Side-chain mutations in a minibinder designed against the RelE toxin

The starting design is a helical minibinder of 78 residues, modeled with its second and fourth helices against the addiction module toxin RelE from Mycobacteriaceae. Every structure and binding outcome described here is a computational prediction, not a measurement.

Target sequence: MADRDAQPWRIELSKEVDQWLDTLPLKAKAQAVRALDLLSERGTELGMPHSRKLADRLWELRFRCERVNQRITSTVEPKRRIITLTTFGKQRNNKRKEVQRARNVLRRHRGDSR

Starting design: MSEDERRLFEEFREEFGEPMARQAVRDYRLAARFLNRRAGRLSEEELRRIREGQKRYAAENGELDLEAVLGIFQDVAQ

A model of the two together, with the target as the first chain:
């Protein structure tokens, strides 16, 4: 159970996630903001169905965005930071491609952070 | 709580009561966190317009919701 007095996780939006969020109609934007807020409140304690580990240091936040099953991928950093990476709408056969894309973005992020 | 949030809370509490004031601050906080991409703080005029927009919506609808507050932020912050 999350302690309400605990400091929330800091969510840093990647350029991709930030630009995607900016394009959403207000109803969808509110759904996305609520999902990000849940991630900020729960952090690594957030589990299925809202969050899933995809690979080493790679997580996906799962939520409904109007009629789309949306995903935002992220990685955990020190000092209670969560860095978003990519976002995509789930389709029947796009998960492998999107997981690989997120891994590539994560690699770039870690290289820049050195 | 920031000074901006405290002012919003007190103005809402006085006019609409504490439950509505808590909602107003929560919605403001979420919108500011995820939609305010500028490095600096909102100007005093922008803050005033947001507070007035939230109060106007509440007066007209008897409730608040996050979708409305996000719309107010977009209109004010461009």
């Amino acid at each position: 159970m999350a302690d309400r007095d605990a400091q929330p996780w800091r969510i840093e939006l990647s350029k991709e996630v930030d630009q995607w969020l900016d394009t959403l109609p207000l109803k969808a934007k509110a759904q996305a903001v609520r999902a990000l807020d849940l991630l900020s409140e729960r952090g690594t304690e957030l589990g299925m169905p809202h969050s899933r580990k995809l690979a080493d240091r790679l997580w996906e936040l799962r939520f409904r965005c109007e009629r789309v099953n949306q995903r935002i991928t992220s990685t955990v950093e020190p000092k209670r930071r969560i860095i978003t990476l990519t976002t995509f709408g789930k389709q029947r056969n796009n998960k492998r491609k999107e997981v690989q894309r997120a891994r590539n973005v994560l690699r770039r992020h870690r290289g820049d952070s050195r | 709580m920031s000074e901006d949030e405290r002012r919003l809370f007190e103005e809402f509490r006085e006019e609409f009561g504490e439950p509505m004031a808590r909602q107003a601050v929560r919605d403001y906080r979420l919108a500011a966190r995820f939609l305010n991409r500028r490095a600096g703080r909102l100007s005093e005029e922008e803050l005033r317009r947001i507070r007035e927009g939230q109060k106007r919506y509440a007066a007209e609808n008897g409730e608040l919701d996050l979708e409305a507050v996000l719309g107010i932020f977009q209109d004010v912050a461009q």

On the binder's second helix, Phe34 rests in a hydrophobic patch formed by target Ile11, Leu13, Val33 and Leu36. Nearby, binder Leu30 lies against target Val33 and Asp37, and binder Leu35 against target Lys29. Binder Arg33 hydrogen-bonds to target Ser40, and binder Arg37 forms salt bridges with target Asp18 and Asp22. On the fourth helix, Leu66, Glu67 and Leu70 cover the target's Leu26, Lys27, Lys29, Ala30 and Val33, while Gln74 hydrogen-bonds to target Lys29. This is the initial working design. Each variant is made from, and compared with, the working design of the moment, and all mutations are in the binder.

With isoleucine in place of Leu66, lysine in place of Glu67 and glutamine in place of Gly71, modeling suggests that the binder loses much of its affinity. No reliable pose emerges. Glu67 lies against target Leu26 and Lys27, so a lysine there may be repelled by the like charge.

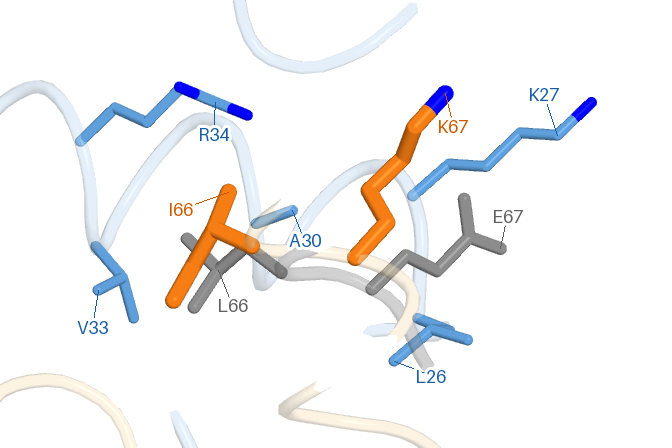
Lysine in place of Glu67 and isoleucine in place of Leu66 near target Lys27 and Val33, with old side chains gray, new ones orange and target residues blue. Throughout, dashed lines are the polar contacts of just the one model drawn; only those that persist from model to model count as bonds in the text.

Swapping in methionine for Leu30, tyrosine for Phe34 and leucine for Glu67 is predicted to leave a far weaker binder. The model cannot place it with confidence. Both helices change at once, and the old contacts do not reveal which mutation matters.

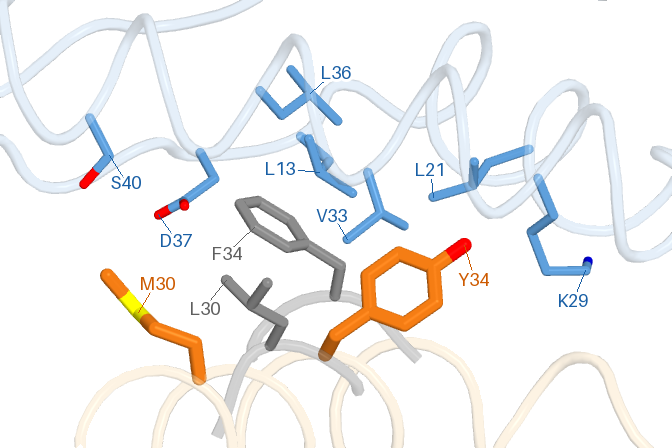
Tyrosine in place of Phe34 and methionine in place of Leu30, laid onto the earlier pose near target Leu13, Val33 and Asp37.

In terms of predicted binding, methionine in place of Arg37 with arginine in place of both Leu66 and Glu67 is a large step backward. The pose is uncertain. Methionine cannot pair with target Asp18 and Asp22, and the arginines bring positive charge toward target Val33 and Lys27, either of which could be costly.

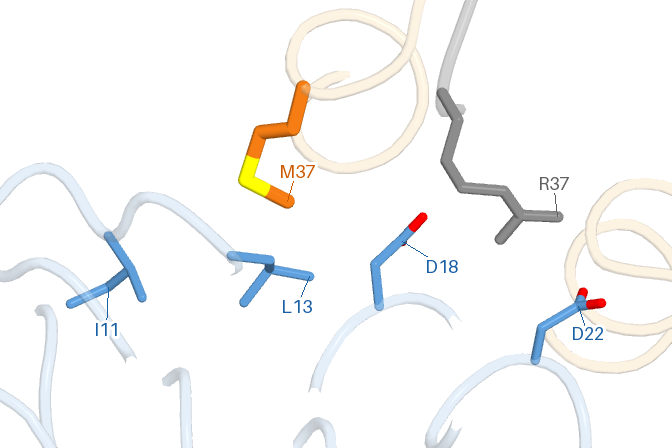
Methionine in place of Arg37, laid onto the earlier pose near target Asp18 and Asp22.

For tyrosine in place of Phe34, lysine in place of Arg38 and histidine in place of Asn61, the computed result is an improvement. Tyr34 keeps target Leu13, Val33 and Leu36 but leaves Ile11, and binder Arg37 no longer packs against target Asp22, though its salt bridge remains. Binder positions 38 and 61 have no stable contact before or after. The contacts do not explain the gain. This variant becomes the working design, with all three mutations carried forward.

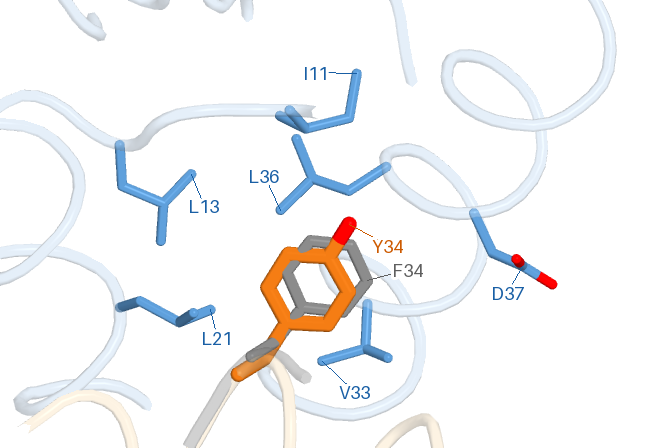
Tyrosine in place of Phe34 beside target Ile11, Leu13, Val33 and Leu36.

In this model, arginine in place of Ser2, phenylalanine in place of Leu30 and isoleucine in place of Tyr34 appear to leave the binder much worse at binding. No dependable pose is found. Ser2 has no lasting target contact, so the likelier causes are added bulk against target Val33 and Asp37 and the loss of the ring at binder position 34.

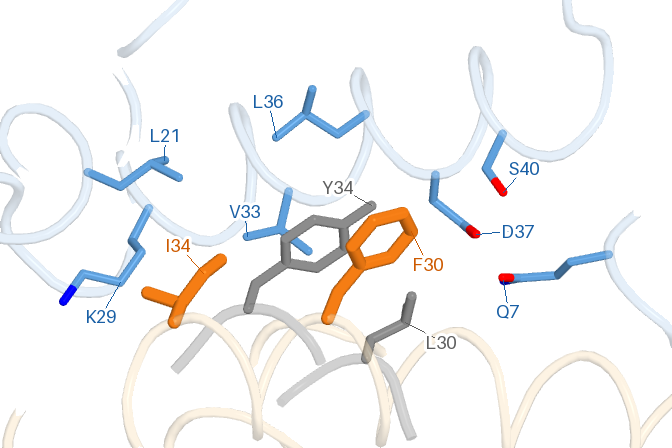
Isoleucine in place of Tyr34 and phenylalanine in place of Leu30 near target Val33, Leu36 and Asp37.

With glutamine in place of Arg22, leucine in place of Tyr34 and alanine in place of Leu70, modeling suggests a sharp drop in affinity. The binder has no well-defined placement. Arg22 had touched target Met1, and the other mutations shrink side chains that covered target Leu13, Val33, Leu36, Lys29 and Ala30, plausibly leaving gaps under both helices.

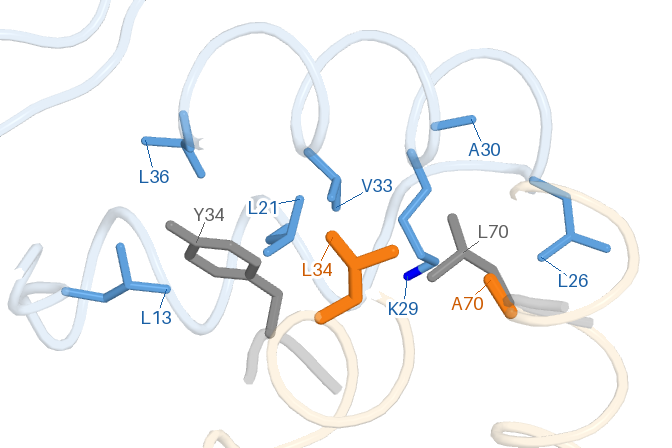
Leucine in place of Tyr34 and alanine in place of Leu70, laid onto the earlier pose near target Leu13, Ala30 and Val33.

Swapping in alanine for Arg33, lysine for Glu67 and phenylalanine for Leu70 is expected to weaken binding greatly. The pose is unresolved. Arg33 only grazes target Ser40 in the working design, so suspicion falls more on the positive charge beside target Lys27 and the rigid ring against target Lys29 and Ala30.

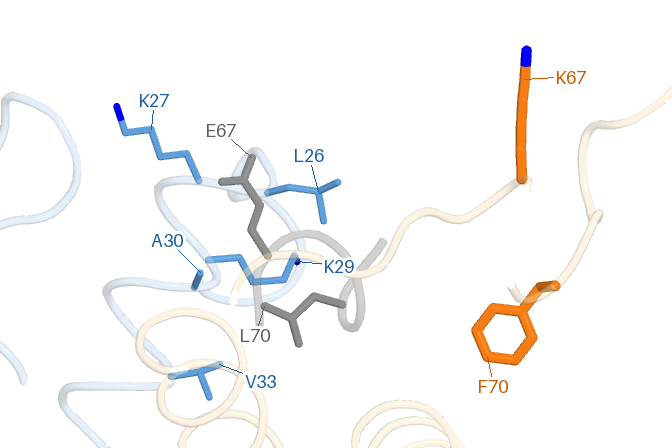
Phenylalanine in place of Leu70 and lysine in place of Glu67, laid onto the earlier pose near target Lys27, Lys29 and Ala30.

In terms of modeled binding, phenylalanine in place of Leu30 with arginine in place of both Tyr34 and Leu35 is a major setback. No trustworthy complex results. The arginines would put charge into the target's hydrophobic patch and beside its Lys29, and both settings probably suit uncharged side chains better.

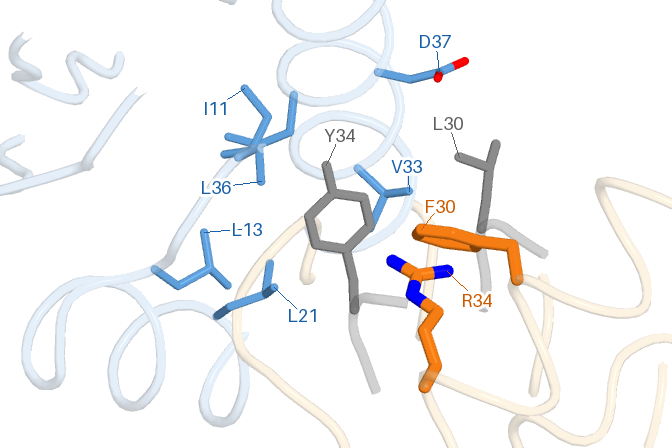
Arginine in place of Tyr34 and phenylalanine in place of Leu30, laid onto the earlier pose near target Leu13, Val33 and Leu36.

For histidine in place of Leu66, aspartate in place of Glu67 and threonine in place of Gln74, the prediction is a large regression, without a credible pose. Histidine is a more polar partner for target Val33 than leucine, and aspartate keeps the charge but has less chain to lay along target Leu26 and Lys27. Both changes may loosen the fourth helix.

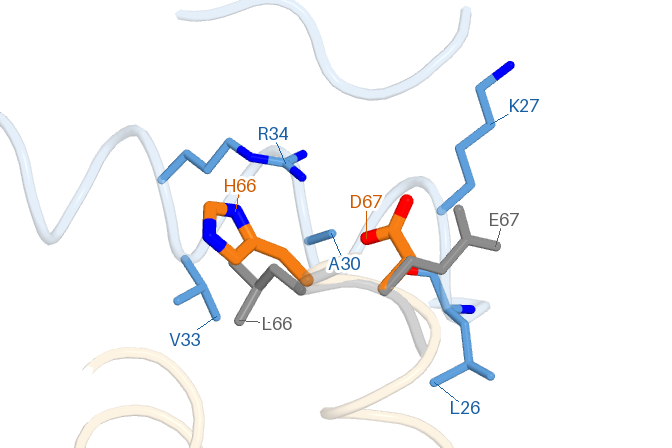
Aspartate in place of Glu67 and histidine in place of Leu66, laid onto the earlier pose near target Leu26, Lys27 and Val33.

In this model, threonine in place of Arg33, tyrosine in place of Leu66 and leucine in place of Glu67 seem to make binding far poorer. The placement is unreliable. Tyrosine may be too large where Leu66 meets target Val33 and Arg34, and leucine gives up the negative charge near target Lys27.

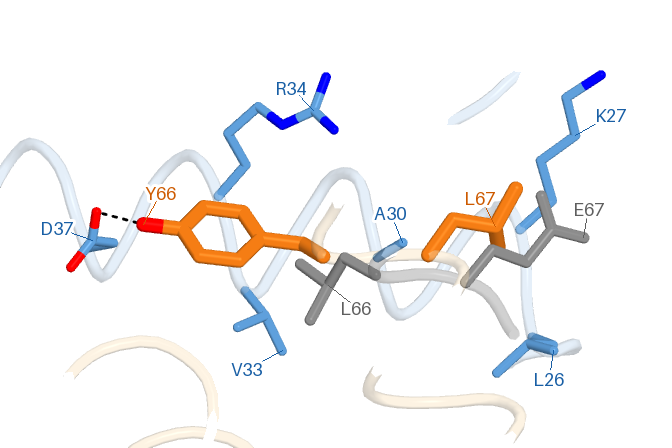
Leucine in place of Glu67 and tyrosine in place of Leu66 near target Lys27, Val33 and Arg34.

With phenylalanine in place of Leu30, isoleucine in place of Tyr34 and leucine in place of Arg49, modeling suggests a heavy loss of affinity. No convincing pose appears. Arg49 makes no stable target contact, and the other two mutations occurred together earlier with the same outcome. This implicates the pair without separating its members.

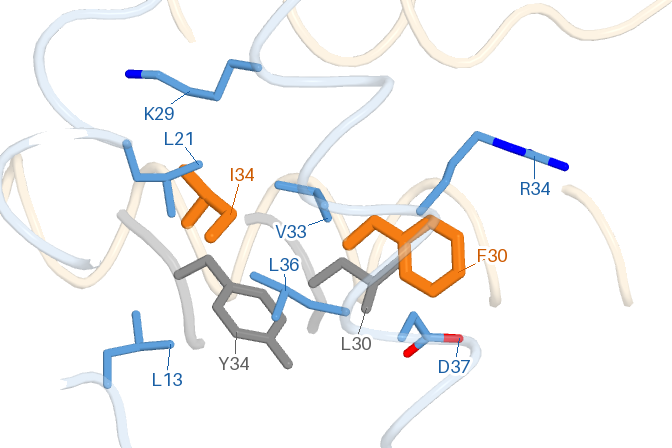
Isoleucine in place of Tyr34 and phenylalanine in place of Leu30 near target Leu13, Val33 and Asp37.

Swapping in isoleucine for Arg33 and glutamine for both Tyr34 and Leu70 is predicted to give a much weaker binder, with no settled pose. Polar amides are probably poor substitutes for the side chains covering target Leu13, Val33, Leu36 and Ala30.

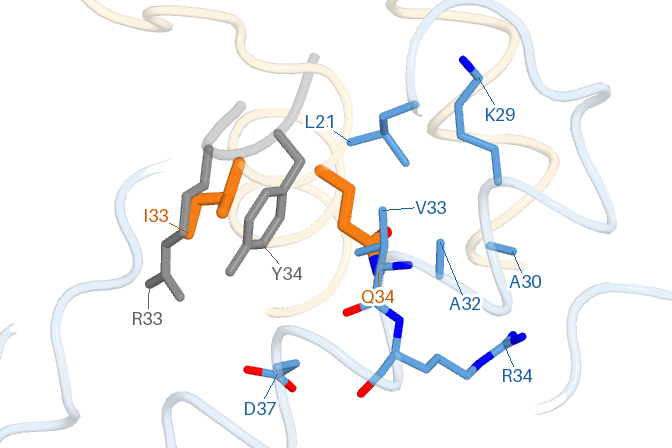
Glutamine in place of Tyr34 and isoleucine in place of Arg33, laid onto the earlier pose near target Lys29, Val33 and Asp37.

In terms of predicted binding, phenylalanine in place of Tyr34, tyrosine in place of Leu35 and alanine in place of Gly71 are a long step backward. The restored Phe34 keeps target Leu13, Val33 and Leu36 and adds Leu21, and binder Arg26 gains salt bridges to target Asp37 and Glu41. Ala71, like the glycine, only brushes target Leu26. Tyr35 scarcely reaches target Lys29, where leucine had packed, but the contacts hardly account for so large a loss.

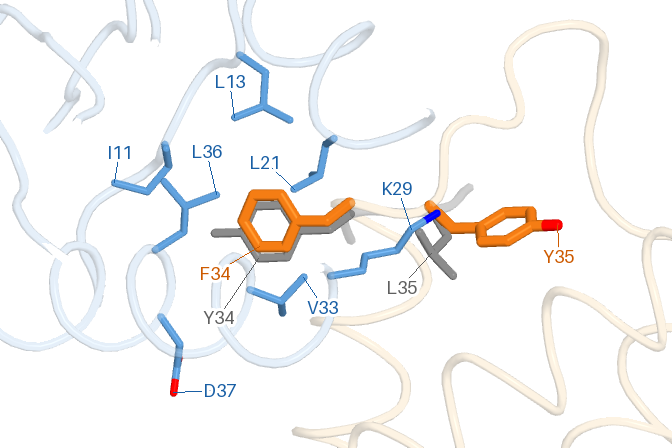
Phenylalanine in place of Tyr34 and tyrosine in place of Leu35 near target Leu21, Lys29 and Val33.

For asparagine in place of Asp4, tryptophan in place of Arg37 and isoleucine in place of Gly40, the computed result is a large improvement. The pose shifts. Binder position 37 gives up its salt bridges to target Asp18 and Asp22, and the tryptophan packs against target Ile11, Leu13, Val33, Leu36 and Asp37, taking over the patch that Phe34 held at the start.

Binder Tyr34 leaves target Leu36 and hydrogen-bonds to target Lys29, while binder Arg33 forms salt bridges with target Asp37 and Glu41. Binder Leu30 loses target Val33, and binder Leu35 loses target Lys29. Binder positions 4 and 40 have no stable contact before or after, so burial of the broad indole ring is the likeliest cause, although no variant isolates it. All three mutations pass into the new working design.

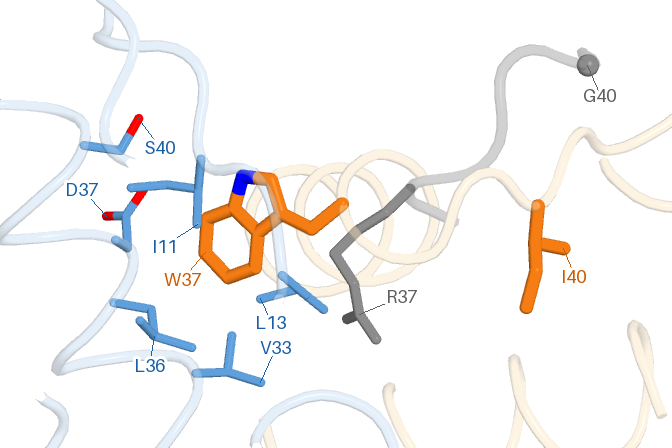
Tryptophan in place of Arg37 and isoleucine in place of Gly40, with the old binder laid onto the new pose near target Ile11, Leu13, Val33 and Leu36.

In this model, glutamate in place of Asp27, histidine in place of Leu30 and glutamate in place of Arg33 appear to leave the binder far worse at binding. The pose moves, with Glu27 gaining a salt bridge to target Arg34 and His30 a hydrogen bond to target Asp37. Glu33, however, loses the arginine's salt bridges to target Asp37 and Glu41. Reversing the charge beside these acids probably outweighs the new polar contacts.

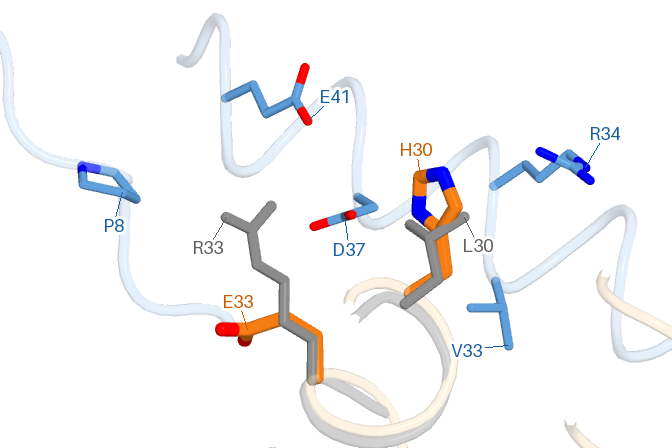
Glutamate in place of Arg33 and histidine in place of Leu30 near target Arg34, Asp37 and Glu41.

With tyrosine in place of Trp37, glutamine in place of Leu66 and phenylalanine in place of Leu70, modeling suggests that affinity falls steeply. Tyr37 hydrogen-bonds to target Asp37 and the adjacent backbone but no longer covers target Leu13 or Val33. Gln66 trades target Ala30, Val33 and Arg34 for Leu26, and Phe70 trades target Ala30 for Leu26.

Binder Leu30 moves from target Asp37 onto Ala30 and Val33. Binder Tyr34 exchanges its hydrogen bond to target Lys29 for one to the backbone of target Leu21, and binder Arg33 loses target Glu41. The new hydrogen bonds apparently cannot make up for the lost packing and salt bridge.

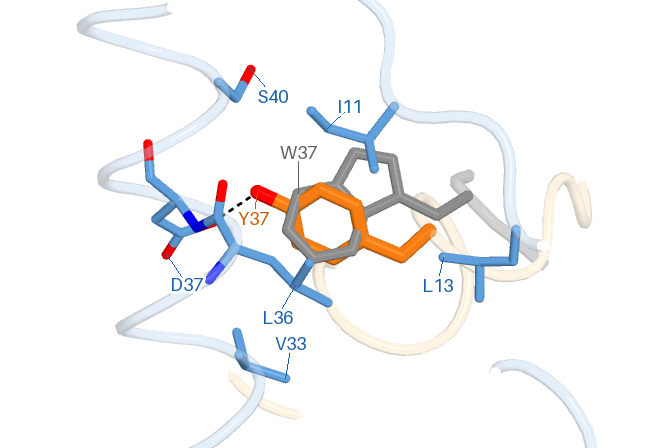
Tyrosine in place of Trp37 beside target Ile11, Leu13, Leu36 and Asp37.

Swapping in valine for Glu67, methionine for Leu70 and tyrosine for Gln74 is expected to leave a weaker binder. Val67 still lies against target Leu26 and Lys27, and Met70 extends the leucine's contacts to target Leu26 and Val33, while binder Leu66 loses that valine. Tyr74 finds no stable partner, and target Lys29 loses its hydrogen bonds from binder positions 74 and 34, which may explain the decline.

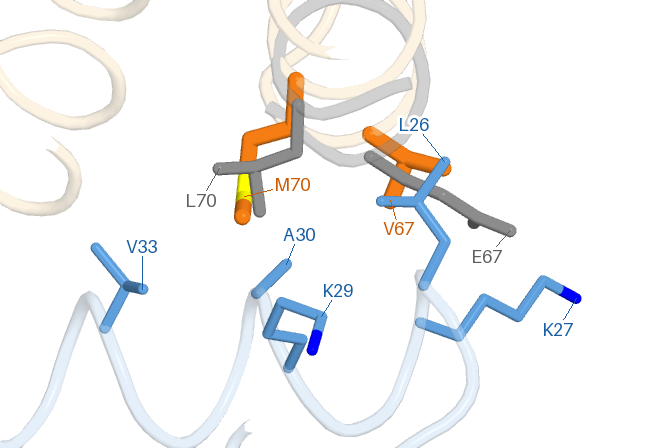
Methionine in place of Leu70 and valine in place of Glu67 near target Leu26, Lys27, Lys29 and Val33.

In terms of modeled binding, phenylalanine in place of Leu30 with arginine in place of both Trp37 and Gly71 is a severe step backward. No pose is assigned with confidence. Arginine at binder position 37 was compatible with the earlier pose, but restoring it removes the ring from the target's hydrophobic patch, and the other mutations add bulk near target Asp37 and Leu26.

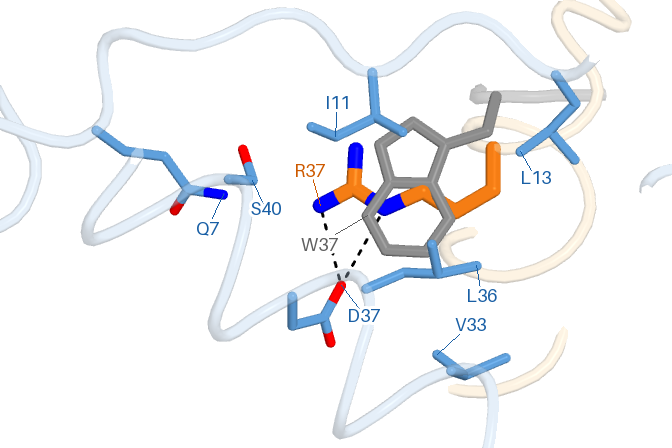
Arginine in place of Trp37 near target Ile11, Leu13, Val33 and Leu36.

The best design overall carries Asn4, Tyr34, Trp37, Lys38, Ile40 and His61 in place of the starting residues. It is predicted to bind far better than the starting design, and its interface is modeled with confidence.

Final design: MSENERRLFEEFREEFGEPMARQAVRDYRLAARYLNWKAIRLSEEELRRIREGQKRYAAEHGELDLEAVLGIFQDVAQ

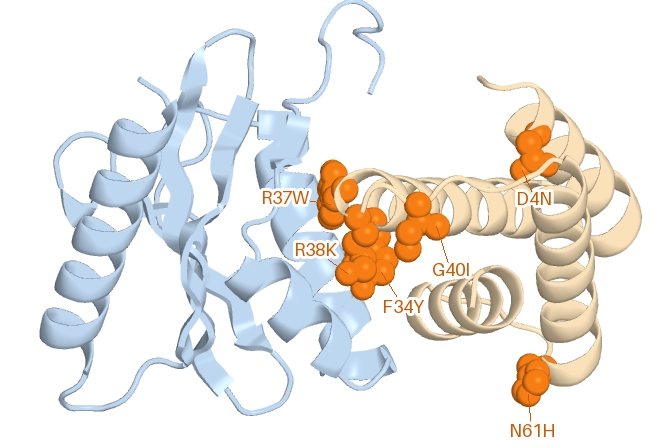
The whole final complex, with the target pale blue, the binder pale orange and side chains that differ from the start shown as orange spheres.

Because mutations always came in groups, preferences at single positions are inferences. On the binder's second helix, the predictions favor a large aromatic side chain, here Trp37, in the patch around target Ile11, Leu13, Val33 and Leu36. Beside it they favor Tyr34, which packs on target Leu21, Lys29 and Val33 and hydrogen-bonds to that lysine. Positive charges meet the flanking acids: binder Arg33 pairs with target Asp37 and Glu41, and binder Lys38 now pairs with target Asp18 and Asp22. Binder Leu30 rests on target Asp37.

On the fourth helix, the predictions favor leucines at binder positions 66 and 70 over the target surface around Ala30, Glu67 along target Leu26 and Lys27, and Gln74 as a hydrogen-bond partner for target Lys29. They disfavor variants that lose the ring at binder position 34, replace Trp37, put an acid at 33 or a base at 67, or introduce aromatic or polar side chains at 30, 66 or 70.